# Side-chain changes in a minibinder against an XRE family regulator

The target was a DNA-binding XRE family transcriptional regulator from Flavobacteriaceae.

Target sequence: MNDKLQNSDIEFLVSLGNHIKHIRKLKKISQTEIAYRCGFEKSNYNTIEAGKRNPTIITLLKIANALEVSLEELLNFSSYLLRSYN

Starting binder sequence: MSILEEVYREIDKMSPEGLLVLGKVLAMQDGGSEEIKRAMKEVRQRPDREDYEKLRRVIREYVERVLEND

Predicted structure:
């Protein structure tokens, strides 16, 4: 665990989790179903949507595949990037 | 296609915007992401296509190192 996480890092992880949640809700898929498709425990998946964990690249790709989007689409919250990229 | 090969393919086709977000994710991980941090700083200053291609290469090399050298 990294003791040096900044507030902007925390906001980034929360924004990422919210974007993932947004995609899942648009596709009308439950957390239980996405966790099943990824091979994750539901509670572990929920920590990612809550922004409490920095997921690995493999985890991100598994979530993207389970949501049937590309990795780029999963990571694309461009309005956030333009406003707060620093 | 293996999941590792999928990761490489996704990196190879990723847009500049995607590379920045992915770079941020990787830069927050433990263990040797200084090359990514440096490449991202260069992109933020005055980005051109070469700066983004350098970021892609550094990200790909980092991922290869982390995922294949366990």
């Amino acid at each position: 665990m990294n003791d040096k996480l900044q507030n902007s890092d925390i906001e980034f992880l929360v924004s990422l989790g919210n974007h993932i949640k947004h995609i899942r809700k648009l596709k009308k898929i439950s957390q239980t179903e996405i966790a099943y498709r990824c091979g994750f425990e539901k509670s572990n998946y929920n920590t990612i949507e809550a922004g409490k964990r920095n997921p690995t690249i493999i985890t991100l790709l598994k979530i993207a595949n389970a949501l049937e989007v590309s990795l780029e689409e999963l990571l694309n919250f461009s309005s956030y990037l333009l406003r707060s990229y620093n | 296609m293996s999941i590792l090969e999928e990761v490489y393919r996704e990196i190879d086709k990723m847009s500049p915007e995607g590379l920045l977000v992915l770079g941020k994710v990787l830069a927050m991980q433990d263990g040797g992401s200084e090359e990514i941090k440096r490449a991202m700083k260069e992109v933020r200053q005055r980005p051109d296509r070469e700066d983004y291609e350098k970021l892609r290469r550094v990200i790909r090399e980092y991922v290869e190192r982390v995922l294949e050298n366990d």

All structures and binding effects here came from model predictions, and experiments might tell a different story.

## S15T+K24R+D30E

The first variant changed three polar binder residues. Loop residue Ser15 had hydrogen-bonded to target Glu72, Lys24 in helix 2 had met target Asp9 and Phe12, and loop residue Asp30 had grazed the target's N-terminus.

In silico, it matched the starting design, which remained the parent sequence. Thr15 kept the Glu72 bonds, and Glu30 made no lasting contact. Arg24 preserved the Asp9 salt bridge and added hydrogen bonds to target Ser8 and Tyr85, without net benefit.

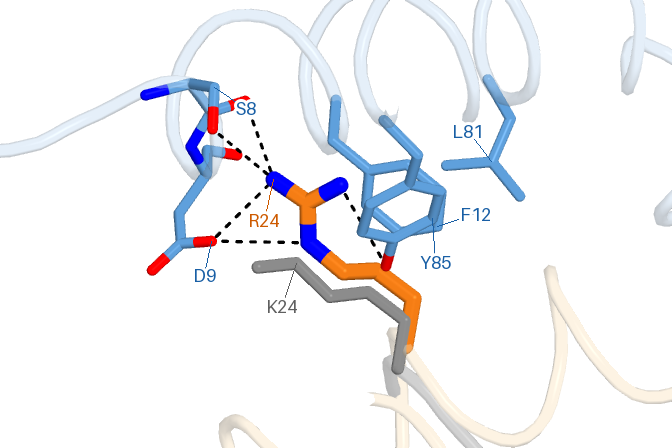
K24R is shown near target Ser8, Asp9, Phe12 and Tyr85, with the old side chain gray, the new one orange and target residues blue. Here and below, any dashes link polar atoms that lie close in one sampled model; some don't hold up in repeat predictions, and the text doesn't count them.

## E17M+D30Y+L67K

Of these binder positions, only Leu67 in helix 4 had a steady partner, target Ile58. Glu17 in helix 2 had none, and Asp30 was marginal.

The computed result was again a tie. Met17 reached target Ser78, while Tyr30 and Lys67 stayed free. The Leu67 contact was perhaps dispensable, or its loss was offset.

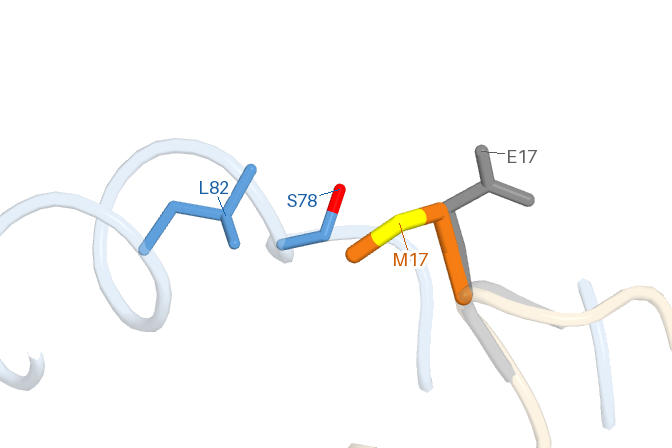
E17M is shown beside target Ser78 and Leu82.

## I11K+L22V+K24R

Here the arginine returned alongside changes to two binder hydrophobes. Ile11 in helix 1 had rested against target Ile57, and Leu22 in helix 2 against Ile57 and Leu75.

This variant underperformed severely in silico. No reliable binding arrangement emerged, leaving no contacts to read. Since Arg24 had been tolerated, suspicion fell on the charge and the shortened side chain beside a nonpolar patch.

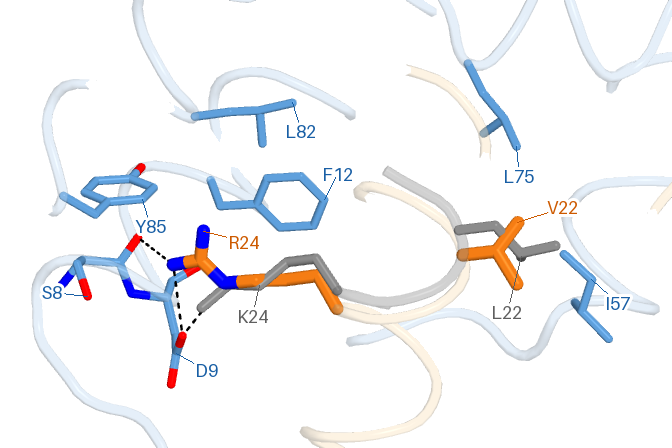
K24R and L22V appear with target Asp9, Phe12, Ile57 and Leu75.

## L20H+L22I+M28V

All three changes lay in binder helix 2. Leu20 had no stable partner, Leu22 had touched target Ile57 and Leu75, and Met28 had spanned target Asp9, Phe12, Leu13 and Asn54.

The combination underperformed the parent sequence in silico. His20 found target Tyr85 and Ile22 kept its partners, but Val28 gave up Phe12 and Leu13 while gaining target Leu5. Valine probably lacked the reach for that site.

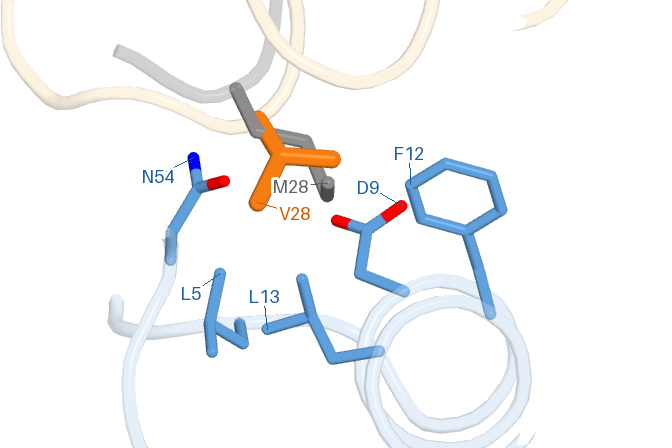
M28V is shown among target Leu5, Asp9, Phe12, Leu13 and Asn54.

## E10F+L20Y+R44Q

Binder Glu10 in helix 1 had hydrogen-bonded to the backbone of target Leu71. Leu20 had been free, and Arg44 in helix 3 had leaned on target Tyr85.

In silico, the variant underperformed. Phe10 contacted target Leu61, Ser70 and Leu71 but could not make the hydrogen bond, and neither Tyr20 nor Gln44 held the target. A ring beside a polar backbone group, or the lost Tyr85 contact, may have been the cost.

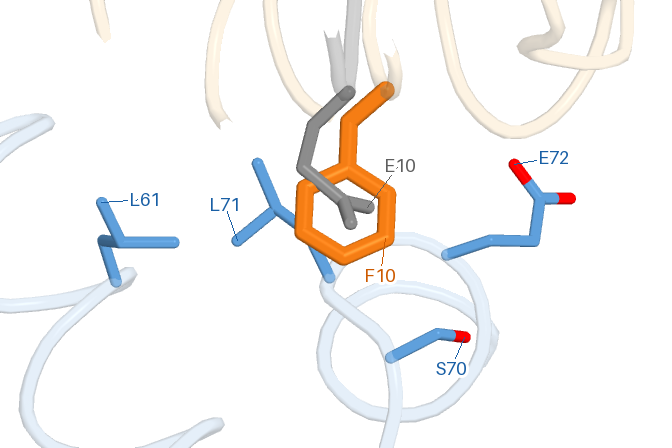
E10F appears beside target Leu61, Ser70, Leu71 and Glu72.

## I3E+E10N+L67S

Near the binder's two ends, Ile3 had touched target Ile58 and Leu61, and Leu67 had shared Ile58. Both became polar, while Glu10, the partner of target Leu71, became asparagine.

The prediction came out level with the parent sequence. Glu3 retained Ile58, Ser67 let go, and Asn10 touched Leu71 without the hydrogen bond. Apparently neither that bond nor the terminal hydrophobes were essential.

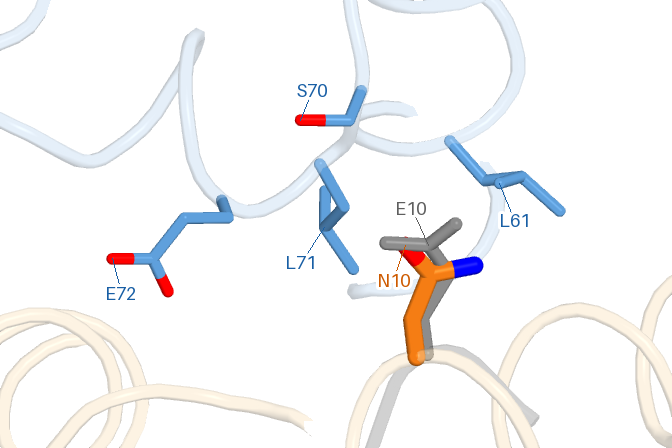
E10N is shown near target Leu61 and Leu71.

## L20F+M28F+Q29I

Phenylalanines replaced the binder's free Leu20 and its Met28, which had lain across target Phe12 and Leu13. In the following loop, Gln29 had only skimmed target Asn54, Pro55 and Thr56.

This set underperformed in silico. Phe20 and Ile29 engaged little. Phe28 kept most of methionine's partners, but binder Lys24 lost its salt bridge, and binder Val25 lost target Asn54 and Leu60. The rigid ring may have displaced its neighbors.

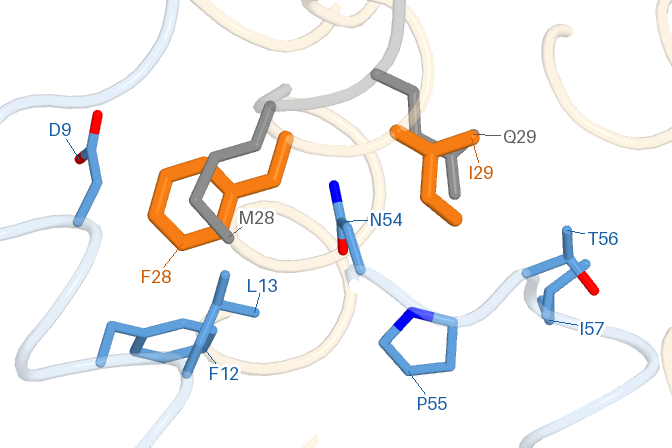
M28F and Q29I appear with target Asp9, Phe12, Leu13, Asn54 and Pro55.

## M14L+G18S+V25I

Binder Met14, in the first loop, had touched target Leu71. In helix 2, Gly18 had hardly reached target Glu72, while Val25 had contacted target Phe12 and Leu60 and bonded through its backbone to Asn54.

The variant outperformed in silico and became the parent sequence. Leu14 covered target Leu71, Glu72 and Leu75, Ser18 hydrogen-bonded to Glu72, and Ile25 extended to target Leu16. Binder Gln29 also bonded to the backbone of target Pro55. Modest adjustments seemed to fill gaps, though none was tested alone.

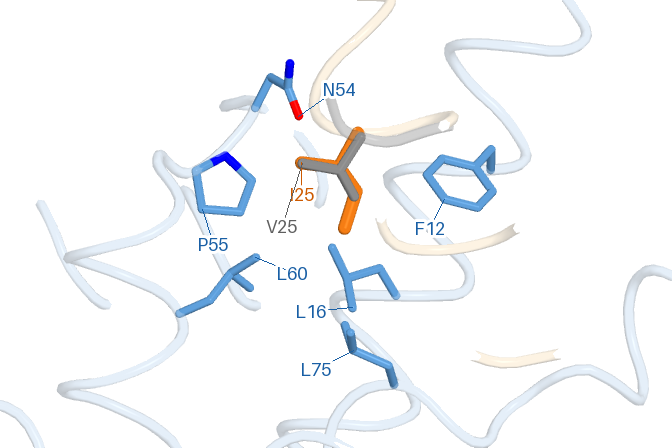
V25I is shown among target Phe12, Leu16, Asn54 and Leu60.

## E17L+Q29A+L67V

In this new parent sequence, Glu17 had brushed target Ser78, Gln29 had held the backbone of target Pro55, and Leu67 had met target Ile58.

Performance in silico was essentially unchanged. Leu17 settled against target Ser78 and Leu81, Ala29 lost the hydrogen bond, and Val67 kept Ile58. The gain and loss were either minor or balanced, it seemed.

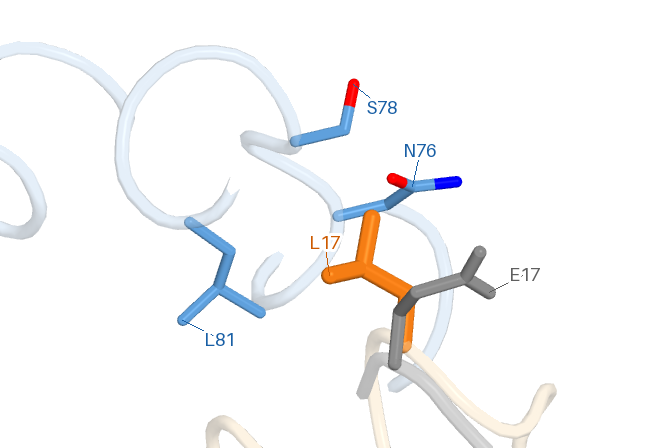
E17L appears beside target Asn76, Ser78 and Leu81.

## E6A+E10K+S18F

Each of these binder residues had made a hydrogen bond to the target: Glu6 in helix 1 to Asn65, Glu10 to Leu71, and Ser18 to Glu72.

The variant underperformed by a wide margin in silico. All those bonds vanished, as did the one from the binder's Ser15 side chain to Glu72. Lys10 touched target Leu61, and Phe18 lay over target Glu72, Leu75 and Asn76, but such packing apparently could not replace the polar network.

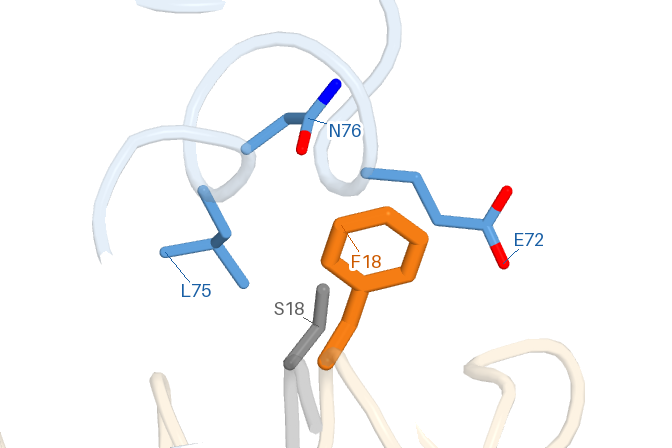
S18F is shown against target Glu72, Leu75 and Asn76.

## E6F+K24R+I25M

Binder Glu6 had engaged target Leu61 and Asn65, Lys24 had paired with target Asp9, and Ile25 had sat among target Phe12, Leu16 and Leu60.

Against the parent sequence, this variant underperformed in silico. Arg24 and Met25 kept their predecessors' partners and added target Ser8 and Pro55, respectively. Phe6, however, lost the Asn65 bond, and binder Val7 shifted from target Ile57 to Leu61, suggesting a disturbed helix 1.

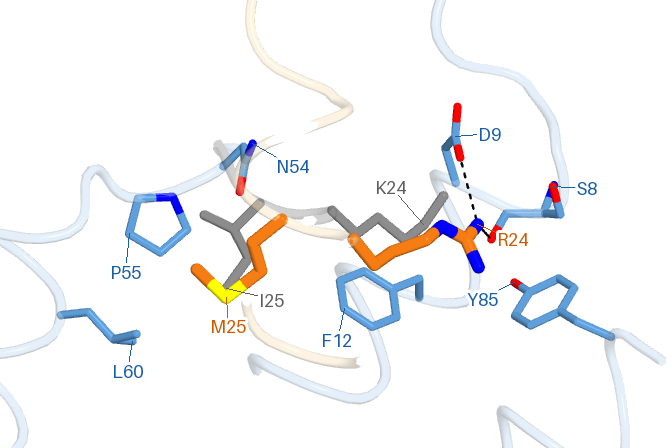
I25M and K24R appear with target Ser8, Asp9, Phe12, Pro55 and Leu60.

## E6D+L14A+K24F

Two binder side chains were shortened: Glu6, which had reached target Asn65, and Leu14, which had covered target Leu71, Glu72 and Leu75. Lys24, the partner of target Asp9, became aromatic.

Together the changes underperformed in silico. Asp6 missed Asn65, Ala14 scarcely reached Glu72, and Phe24 kept target Phe12 but traded the salt bridge for target Leu81 and Tyr85. Any of these losses could have mattered. At position 6, keeping the charge had not preserved the bond.

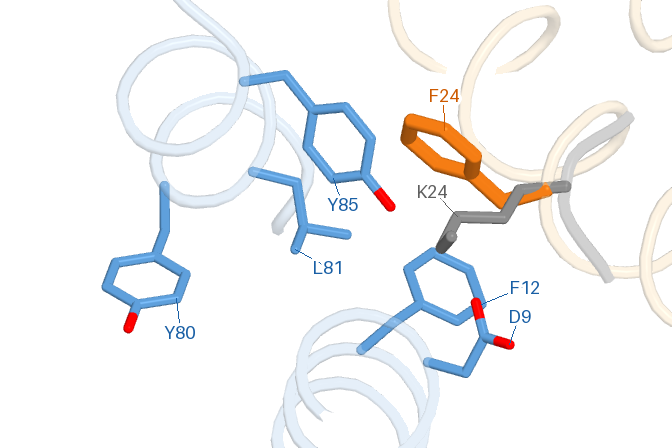
K24F is shown with target Asp9, Phe12, Leu81 and Tyr85.

## E6P+E17D+I25F

Proline replaced binder Glu6, the partner of target Asn65. Glu17, loosely near target Ser78, was shortened, and Ile25, nestled by target Phe12, Leu16 and Leu60, was enlarged.

The result underperformed the parent sequence in silico. Pro6 made no lasting contact, Asp17 touched target Leu82, and Phe25 gained target Pro55 but lost its backbone bond to Asn54. Binder Val7 and Leu22 both left target Ile57. Helix strain from proline and crowding by the ring were both plausible causes.

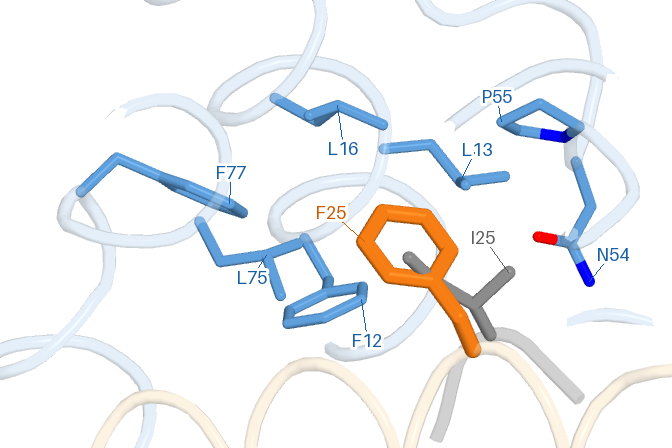
I25F appears among target Phe12, Leu16, Asn54 and Pro55.

## V7L+E17L+K24R

Binder Val7 in helix 1 had contacted target Ile57. Glu17 had grazed target Ser78, and Lys24 had engaged target Asp9 and Phe12.

In silico, this combination outperformed the parent sequence and took its place. Leu7 bridged target Ile57 and Leu61, Leu17 met target Asn76, and Arg24 added a bond to the backbone of target Ser8. Binder Ser18 also gained a bond to the Glu72 backbone. E17L and K24R had each appeared in neutral variants, making V7L a likely contributor, although it was never isolated.

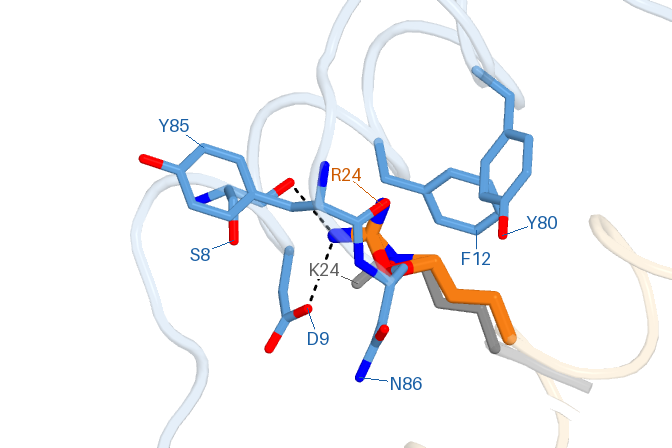
K24R is shown near target Ser8, Asp9 and Phe12.

## I3F+L14H+L22V

By now binder Ile3 had only a faint hold on target Ile58 and Leu61. Leu14 had rested on target Leu71 and Glu72, and Leu22 on target Ile57 and Leu75.

The variant underperformed sharply in silico. Phe3 engaged target Ile58, Leu61 and Lys62, and His14 kept leucine's partners, but Val22 nearly lost both of its own. Hydrogen bonds from binder Glu6, Glu10 and Ser18 also broke. A second steep drop involving L22V suggested that leucine's length mattered.

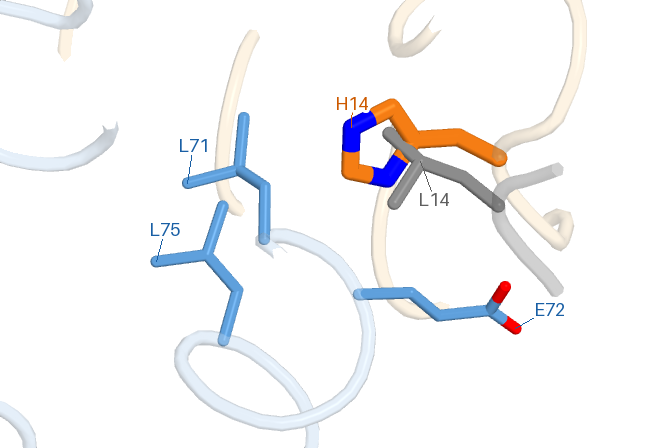
L14H appears beside target Leu71, Glu72 and Leu75.

## V21N+L26V+L67I

In binder helix 2, Val21 had contacted target Phe12, Leu75 and Phe77, and Leu26 had skimmed target Ile57. Leu67 had lain against target Ile58.

The variant drew level in silico, so the parent sequence stayed. Val26 made no steady contact, and Ile67 kept Ile58. Asn21 still touched Phe12 and Phe77 and hydrogen-bonded to the backbones of Leu75 and Phe77, which probably compensated for placing a polar group there.

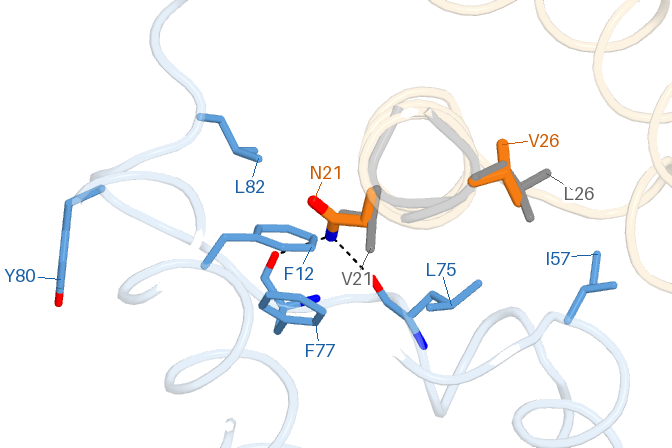
V21N and L26V are shown with target Phe12, Ile57, Leu75 and Phe77.

## E6F+K13Y+L20F

Aromatic rings replaced three binder residues. Glu6 had engaged target Leu61 and Asn65, Lys13 in helix 1 had brushed target Glu72, and Leu20 had no regular partner.

In silico, this variant underperformed heavily. Phe6 kept Leu61 but lost the Asn65 bond, the other rings added little, and binder Val63 left target Ile57. The missing bond probably contributed, but the contacts did not fully explain so large a drop.

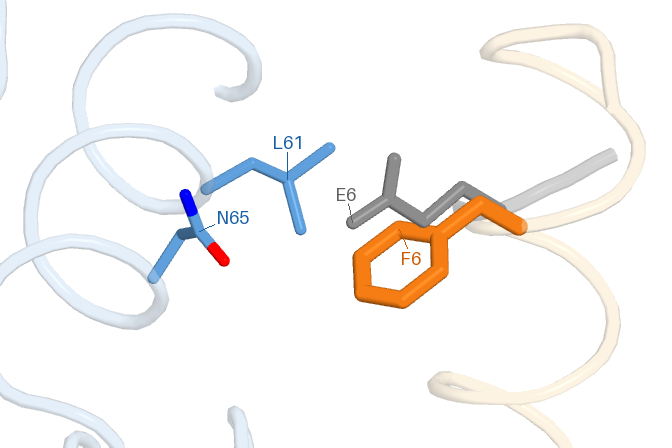
E6F appears beside target Leu61 and Asn65.

## V7L+M14L+E17L+G18S+K24R+V25I

The best design overall carried forward M14L+G18S+V25I and V7L+E17L+K24R. It outperformed the starting design in silico, with a confidently predicted interface.

Final binder sequence: MSILEELYREIDKLSPLSLLVLGRILAMQDGGSEEIKRAMKEVRQRPDREDYEKLRRVIREYVERVLEND

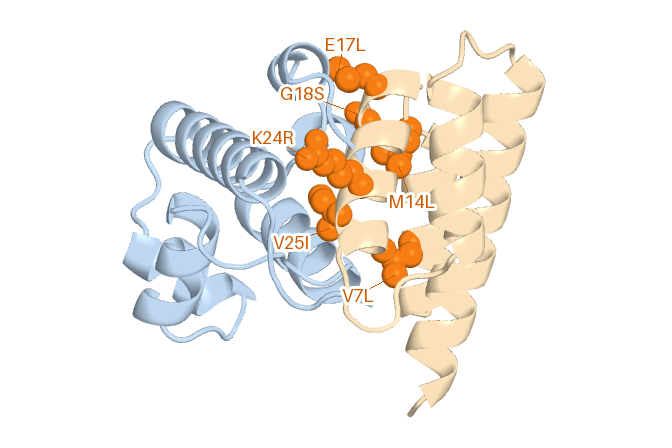
The final complex is shown with the target pale blue, the binder pale orange and side chains that differ from the start as orange spheres.

So what did this target want? With the caveat that changes always came in groups, the predictions favored well-fitted aliphatic side chains. Binder Leu7 and Leu22 flanked target Ile57, Leu14 covered target Leu71, and Ile25 and the flexible Met28 gathered around target Phe12. Position 21 accepted valine or an asparagine that bonded to the target backbone.

Around that core, they favored polar partners: binder Glu6 for target Asn65, Ser15 and Ser18 for target Glu72, arginine or lysine at 24 for target Asp9, and glutamate or asparagine at 10 beside target Leu71. Binder positions 17, 29, 30 and 67 appeared forgiving.

The predictions argued against replacing binder Glu6, Leu22 or Met28, since every variant that did so underperformed, as did those with aromatic rings at 10, 18, 24 or 25. Predicted binding was best when side chains filled small gaps and left the surrounding hydrogen bonds intact.